# A nanobody on the strands and loops of PilP

The surface covered by this nanobody was a stretch of β-strands, edged by loops, on the type IV pilus assembly protein PilP from Rhodobacterales. It mixed small nonpolar side chains and a tryptophan with charged and polar groups.

Target sequence, possibly a single domain: MAESQTPKNVADTATIRAEIDLRRLSLLGVMGTEENPSALLRLPSGETAKVEPGTQVGRQVVAAIDDRGLALADHTGRTTWIQMPETRRGS

Starting nanobody: QVQLAESGGGLVQPGGSLRLSCSASGGISNPAYTGWYRQAPGKQRELVASIIDPRSPITNYADSVKGRFTISRDNVEKRVYLEMNNLKPEDTAVYYCNALARGRLYWGQGTQVTVSS

This is the structural model for those sequences.
């Protein structure tokens, strides 16, 4: 098996949720390293899910996570970008 | 400005093979996500294959191409390839690559693949 197909351990079962309103998703935080990033999402249900690149969220896949946000890609190539909310005093 | 370019499309007989290439100009060296998509006339664009995070690559394939198509990345040439084997008439479509880098999604212009005898 090629190394490109080795899955990471999935932190939880976000792929179980088949229908998610992406407009109601919010990004609570980004964690991990640049090489192994992860993120916390608040789902429309109010629940929190930990995700990483490759995790399925509804009908989307987490395509990228960086310090500014998280991208979800669907099967048509549409990408939804979810940014960290502004929560800091300016510096 | 960043531009993606697909190449390698063409006319091929059923059972034949093609290799598509996706390259970037304008400063993308390591996109977090690269996807190959296709759109046949009158149909919605659909994911064919994707590759996430070049350091620990995670690949995904549409069920219709699994076992026949392979996505890969060449870090020396800075290209993402789609190797298409055992091509069928239903694979006929315009194939697009996209790449997600620094919070932005970029698309190529597409390359035609036609599978016909």

Numbering is sequential along each chain and follows no antibody scheme. Mutated positions always belong to the binder, whose variable loops are CDR1, CDR2 and CDR3. All structures and binding effects here were model predictions, and experiments might show otherwise.

## CDR3 and the strand face

Trial 1 changed G to S at position 103 in CDR3. The starting design could not be placed reliably on PilP, so the glycine had no known partners. The mutation was expected to enhance affinity, and the variant became the running best. The serine hydrogen-bonded to target D66 and rested against target W81, probably giving the loop a foothold that glycine, with no side chain, could not.

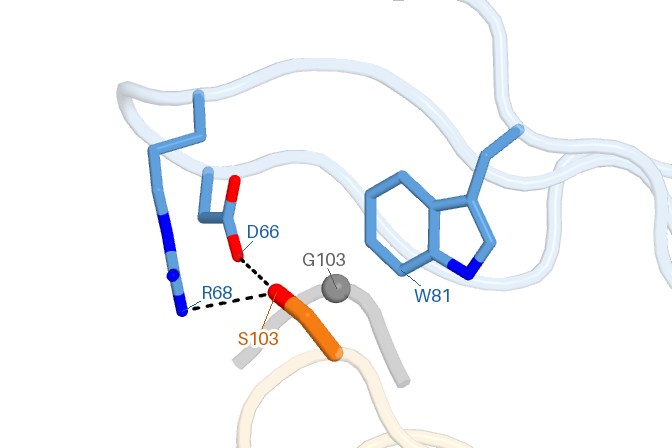
G to S at position 103 near target D66, R68 and W81, with the old side chain gray, the new one orange and target residues blue. Here and below, any dashes link polar atoms that lie close in one sampled model; a bond that most other predictions lack is treated as absent in the text.

Trial 2 combined I to K at position 58 in CDR2 with L to F at position 100 in CDR3. I58 had grazed target P53 and G54, while L100 lay against target A63 and W81. The pair made a poorer predicted binder and was dropped. Its placement was uncertain, and either the new charge or the bulkier ring could have been responsible.

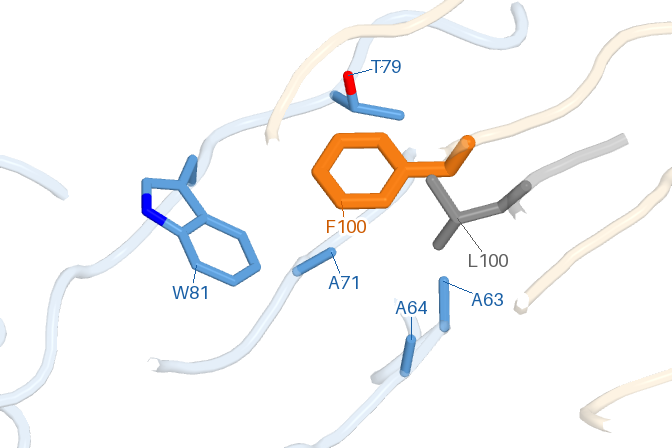
L to F at position 100, with target A63, A64, A71, T79 and W81.

In trial 3, A to G at position 32 in CDR1 accompanied R to K at position 102 in CDR3. The alanine had lightly touched target A63 and A64, and the arginine had brushed target R68. Predicted affinity fell sharply, and no dependable binding mode emerged. Glycine may have loosened CDR1 while removing a small nonpolar contact, though the lysine's share was unknown.

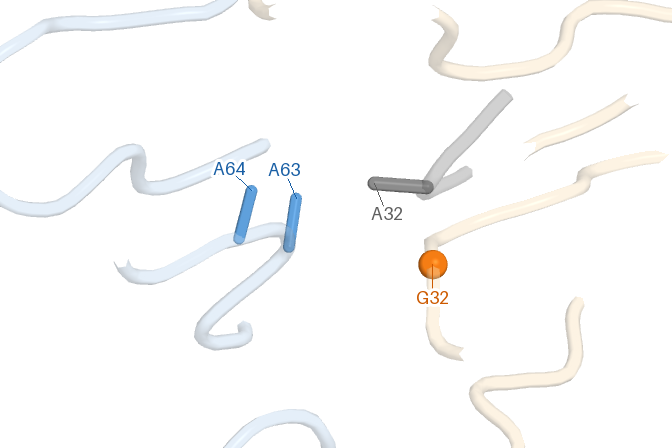
A to G at position 32, beside target A63 and A64.

Trial 4 paired I to T at position 52 in CDR2 with L to F at position 100. I52 had sat against target P53, and L100 against target A63 and W81. Together they were expected to reduce affinity. The complex could not be modelled with assurance. Threonine offers a proline ring less hydrocarbon than isoleucine does, but the phenylalanine was an equally plausible cause.

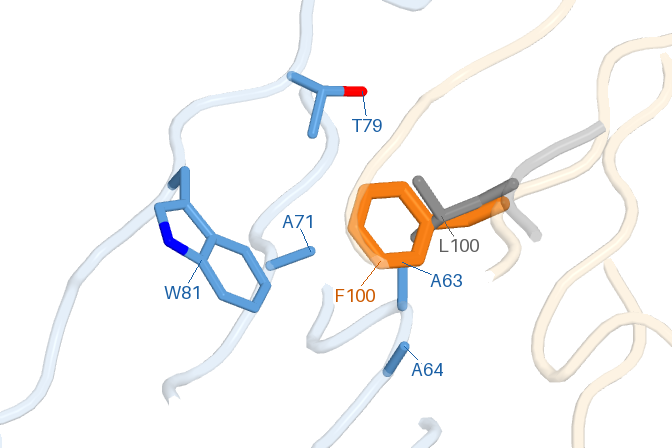
L to F at position 100, among target A63, A64, A71, T79 and W81.

## CDR2, CDR1 and the rim of the site

Trial 5 made a single mutation, I to K at position 58, where the isoleucine skimmed target P53 and G54. This was a poorer predicted binder, with no settled position on the target. Lysine alone was therefore enough to do harm, perhaps because a flexible, charged chain suited this proline and glycine edge less well than a compact nonpolar one.

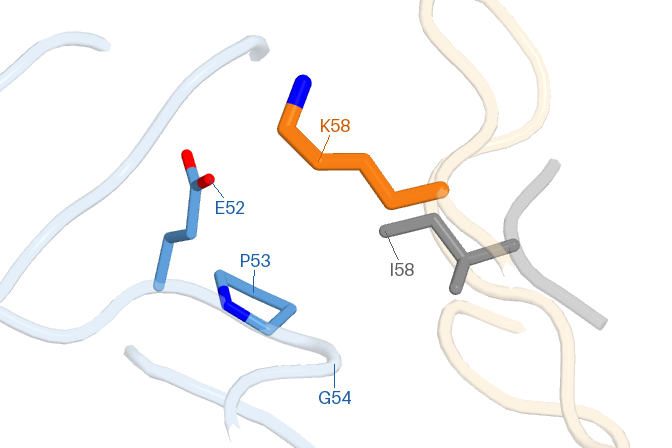
I to K at position 58, near target E52, P53 and G54.

Trial 6 introduced R to S at position 55 in CDR2 and N to D at position 98 in CDR3. R55 had leaned on target E35, and N98 had just reached target G77. The mutations were expected to reduce affinity, and the new contacts could not be established. Both made the binder more negative, which may have been unfavorable against a site bearing several acidic residues.

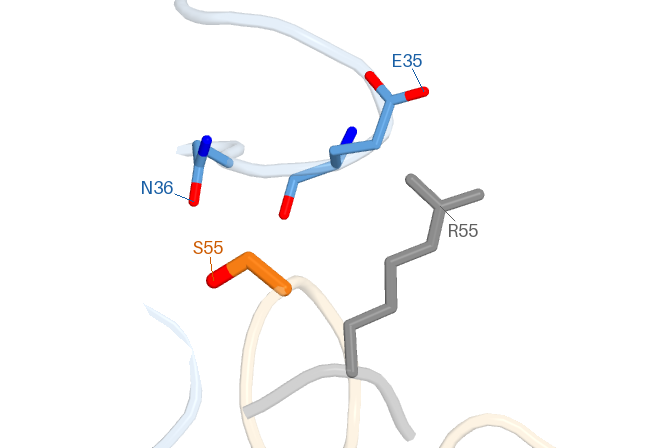
R to S at position 55, superimposed on the earlier design's pose, with target E35 and N36.

Trial 7 brought Y to P at position 33 in CDR1 and I to L at position 52. The tyrosine had covered target A63 and A73, and the isoleucine met target P53. A much poorer predicted binder resulted, without a trustworthy pose. Proline removed a broad aromatic surface and constrained the backbone, making it the likelier cause, although the leucine was not tested separately.

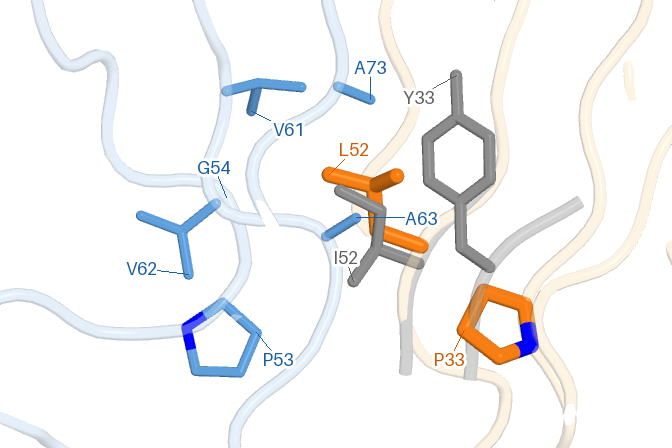
Y to P at position 33 and I to L at position 52, overlaid on the earlier pose, with target P53, G54, V61, V62, A63 and A73.

Trial 8 joined P to G at position 31 in CDR1 with S to D at position 56 in CDR2. Neither original residue had a consistent partner on PilP. Expected affinity dropped steeply, and the variant's placement was unclear. Contacts did not explain this, though exchanging rigid proline for flexible glycine might have unsettled CDR1.

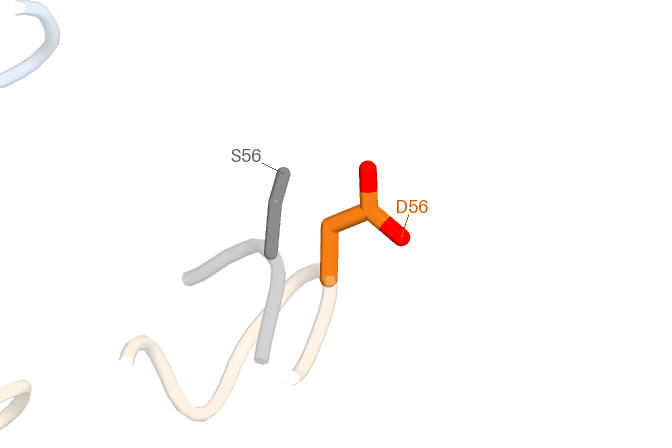
S to D at position 56, overlaid on the earlier pose, with no target residue near enough to draw.

The mutations in trial 9 were R to T at position 55 and R to M at position 102. These arginines had lain against target E35 and at the fringe of target R68, respectively. The variant was a far poorer predicted binder and could not be positioned reliably. As in trial 6, losing a long, positive side chain beside E35 may have mattered, but another mutation again clouded the reading.

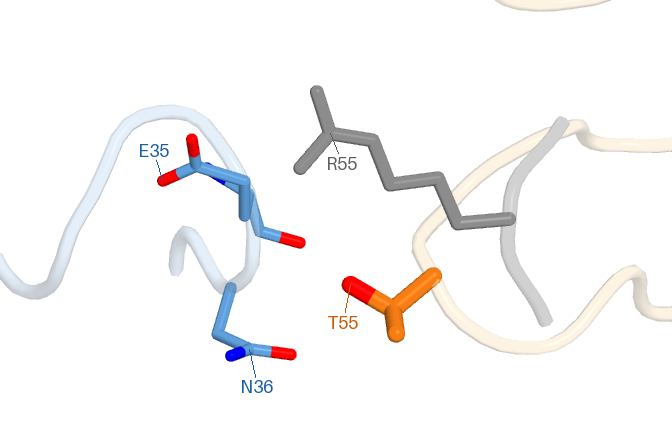
R to T at position 55, superimposed on the earlier pose, with target E35 and N36.

Trial 10 changed N to L at position 30, a CDR1 residue with no lasting hold on the target. Leucine was expected to reduce affinity and left the binding mode in doubt. No lost contact accounted for this, though asparagine may have supported the loop's shape. The serine variant from trial 1 remained the running best.

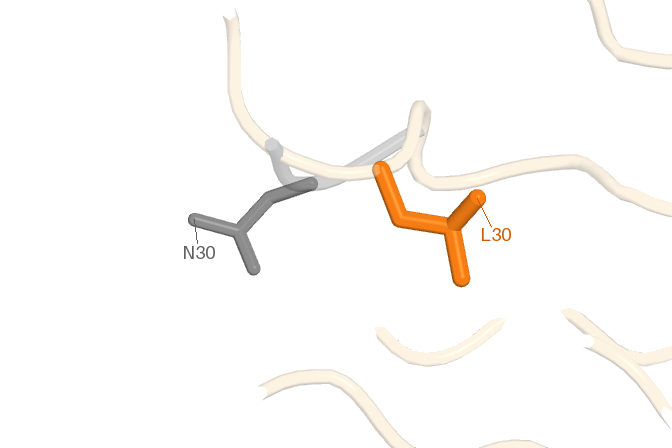
N to L at position 30, overlaid on the earlier pose, with no target residue within drawing range.

## Around target W81 and the acidic loop

Trial 11 combined S to D at position 29 in CDR1 with S to M at position 103. S29 had no regular contact, whereas S103 hydrogen-bonded to target D66 and touched target W81. The pair was a better predicted binder and became the running best. D29 also stayed clear of the target, while M103 nestled against target D66, L70 and W81. Broader nonpolar contact probably outweighed the lost hydrogen bond, although a contribution from D29 could not be excluded.

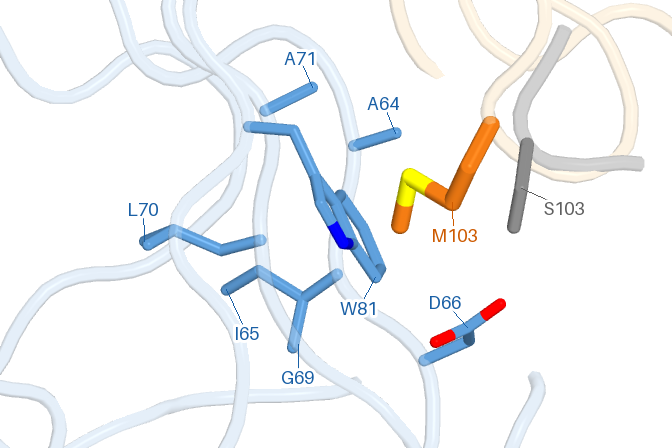
S to M at position 103, with target A64, I65, D66, G69, L70, A71 and W81.

Trial 12 reversed a charge in CDR2, with D to R at position 53. The aspartate had been in faint contact with target E35. Affinity was expected to rise, and the mutation was carried forward. The arginine only grazed target P53, and binder R55 lost its contact with E35. With no new salt bridge apparent, the gain plausibly came from removing a negative charge near target E34 and E35.

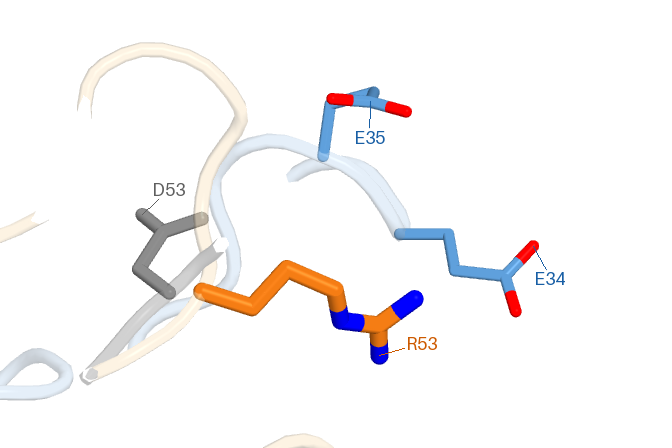
D to R at position 53, near target E34 and E35.

Trial 13 made two CDR3 mutations, L to I at position 100 and L to N at position 105. In the running best, L100 now rested on target A63 and A64, and L105 on target T79. The combination was expected to enhance affinity, and both mutations were kept. I100 lay against target W81, and N105 hydrogen-bonded to T79. The branched isoleucine may have fitted the tryptophan well while the amide satisfied the threonine, but their effects were not separated.

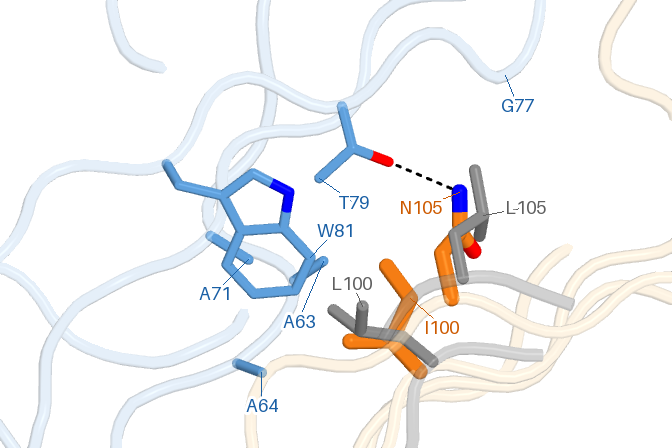
L to I at position 100 and L to N at position 105, with target A63, A64, A71, G77, T79 and W81.

## Target P53 and the alanine patch

Trial 14 took A to L at position 32 together with I to S at position 52. The alanine had sat against target A64 and the isoleucine against target P53. This yielded a poorer predicted binder. L32 reached target A64 and D66, but S52 merely brushed target P53 and A63. Binder R53 gained a hydrogen bond to target N36 and closer contact with P53, while framework L47 lost its packing against target H75. The added contacts apparently did not repay the weakened ones.

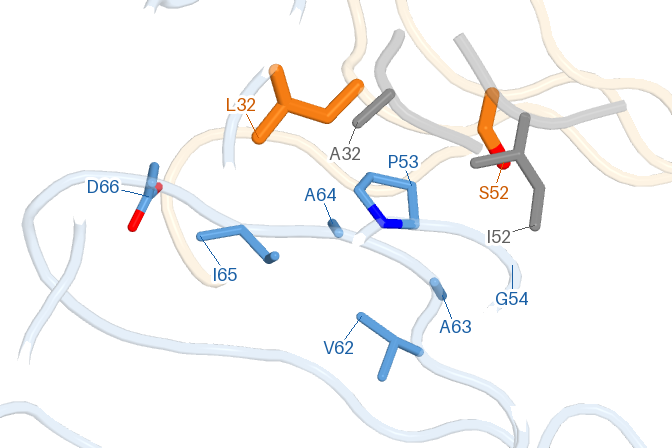
A to L at position 32 and I to S at position 52, with target P53, G54 and V62 through D66.

Trial 15 coupled I to S at position 52 with I to K at position 58. I52 had rested on target P53, and I58 had skirted target P53 and G54. Expected affinity declined. S52 still met P53, K58 lightly touched target E52 and P53, and binder R102 no longer sat close to the like-charged target R68. Lysine had already been unfavorable alone in trial 5, so the serine's effect remained uncertain.

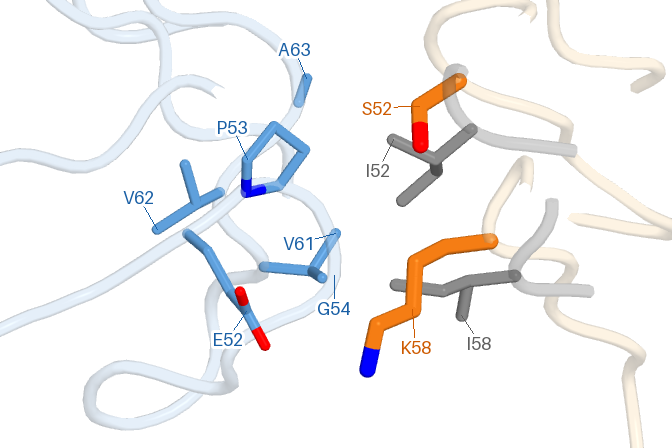
I to S at position 52 and I to K at position 58, with target E52, P53, G54, V61, V62 and A63.

Trial 16 introduced I to F at position 100 and N to E at position 105. I100 had lain against target W81, and N105 had hydrogen-bonded to target T79. The pair was expected to reduce affinity greatly. E105 kept a hydrogen bond to T79, while F100 contacted target A64, A71 and T79 instead of W81. The ring may have been too bulky for this spot, or the glutamate's charge costly to bury.

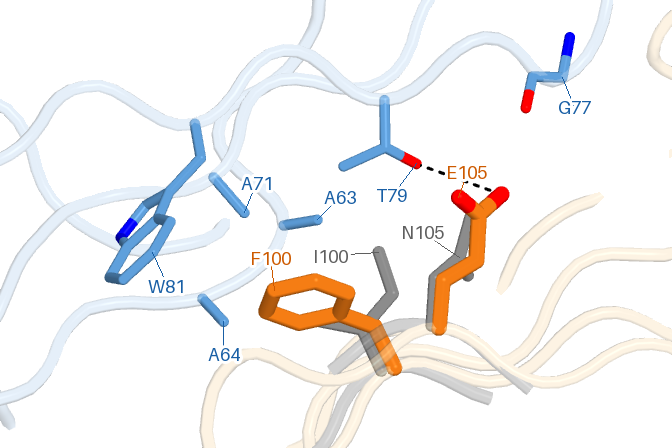
I to F at position 100 and N to E at position 105, with target A63, A64, A71, G77, T79 and W81.

## The whole interface

The best design overall came from trial 13 and carried D29, R53, I100, M103 and N105. It was a far better predicted binder than the start, with an interface modelled at moderate confidence.

Final nanobody: QVQLAESGGGLVQPGGSLRLSCSASGGIDNPAYTGWYRQAPGKQRELVASIIRPRSPITNYADSVKGRFTISRDNVEKRVYLEMNNLKPEDTAVYYCNAIARMRNYWGQGTQVTVSS

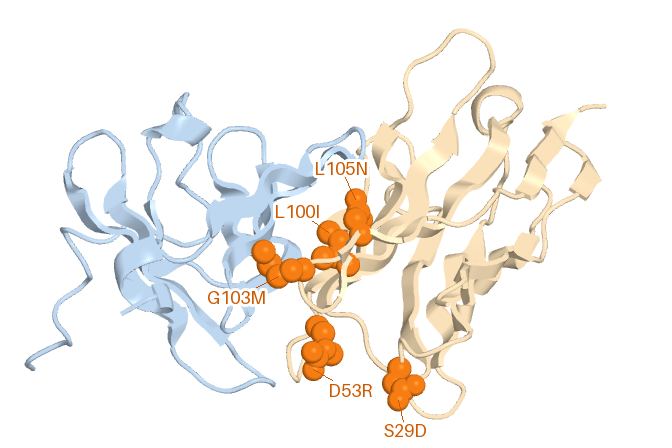
The final complex, with the target pale blue, the binder pale orange and side chains differing from the start as orange spheres.

In CDR3, the predictions favored aliphatic side chains against target W81: isoleucine at position 100 and methionine at 103, which also reached target R68 and G69. They favored a neutral hydrogen-bonding partner at 105 for target T79. Binder R102 made a backbone hydrogen bond to target R68 despite their like charges.

Elsewhere they favored keeping small A32 against target A64, aromatic Y33 against target A63 and nonpolar I52 against target P53, although these positions were only mutated in pairs. Framework residues Y37, Q44, R45, L47 and W107, never varied, held the target's H75 to G77 segment through packing and hydrogen bonds to its backbone.

Among single mutations, the predictions favored arginine over aspartate at 53 and argued against lysine at 58 and leucine at 30. More tentatively, they favored avoiding phenylalanine at 100, glycine at 31 or 32, and the loss of arginine at 55 or 102, each of which appeared only in pairs with lower predicted affinity.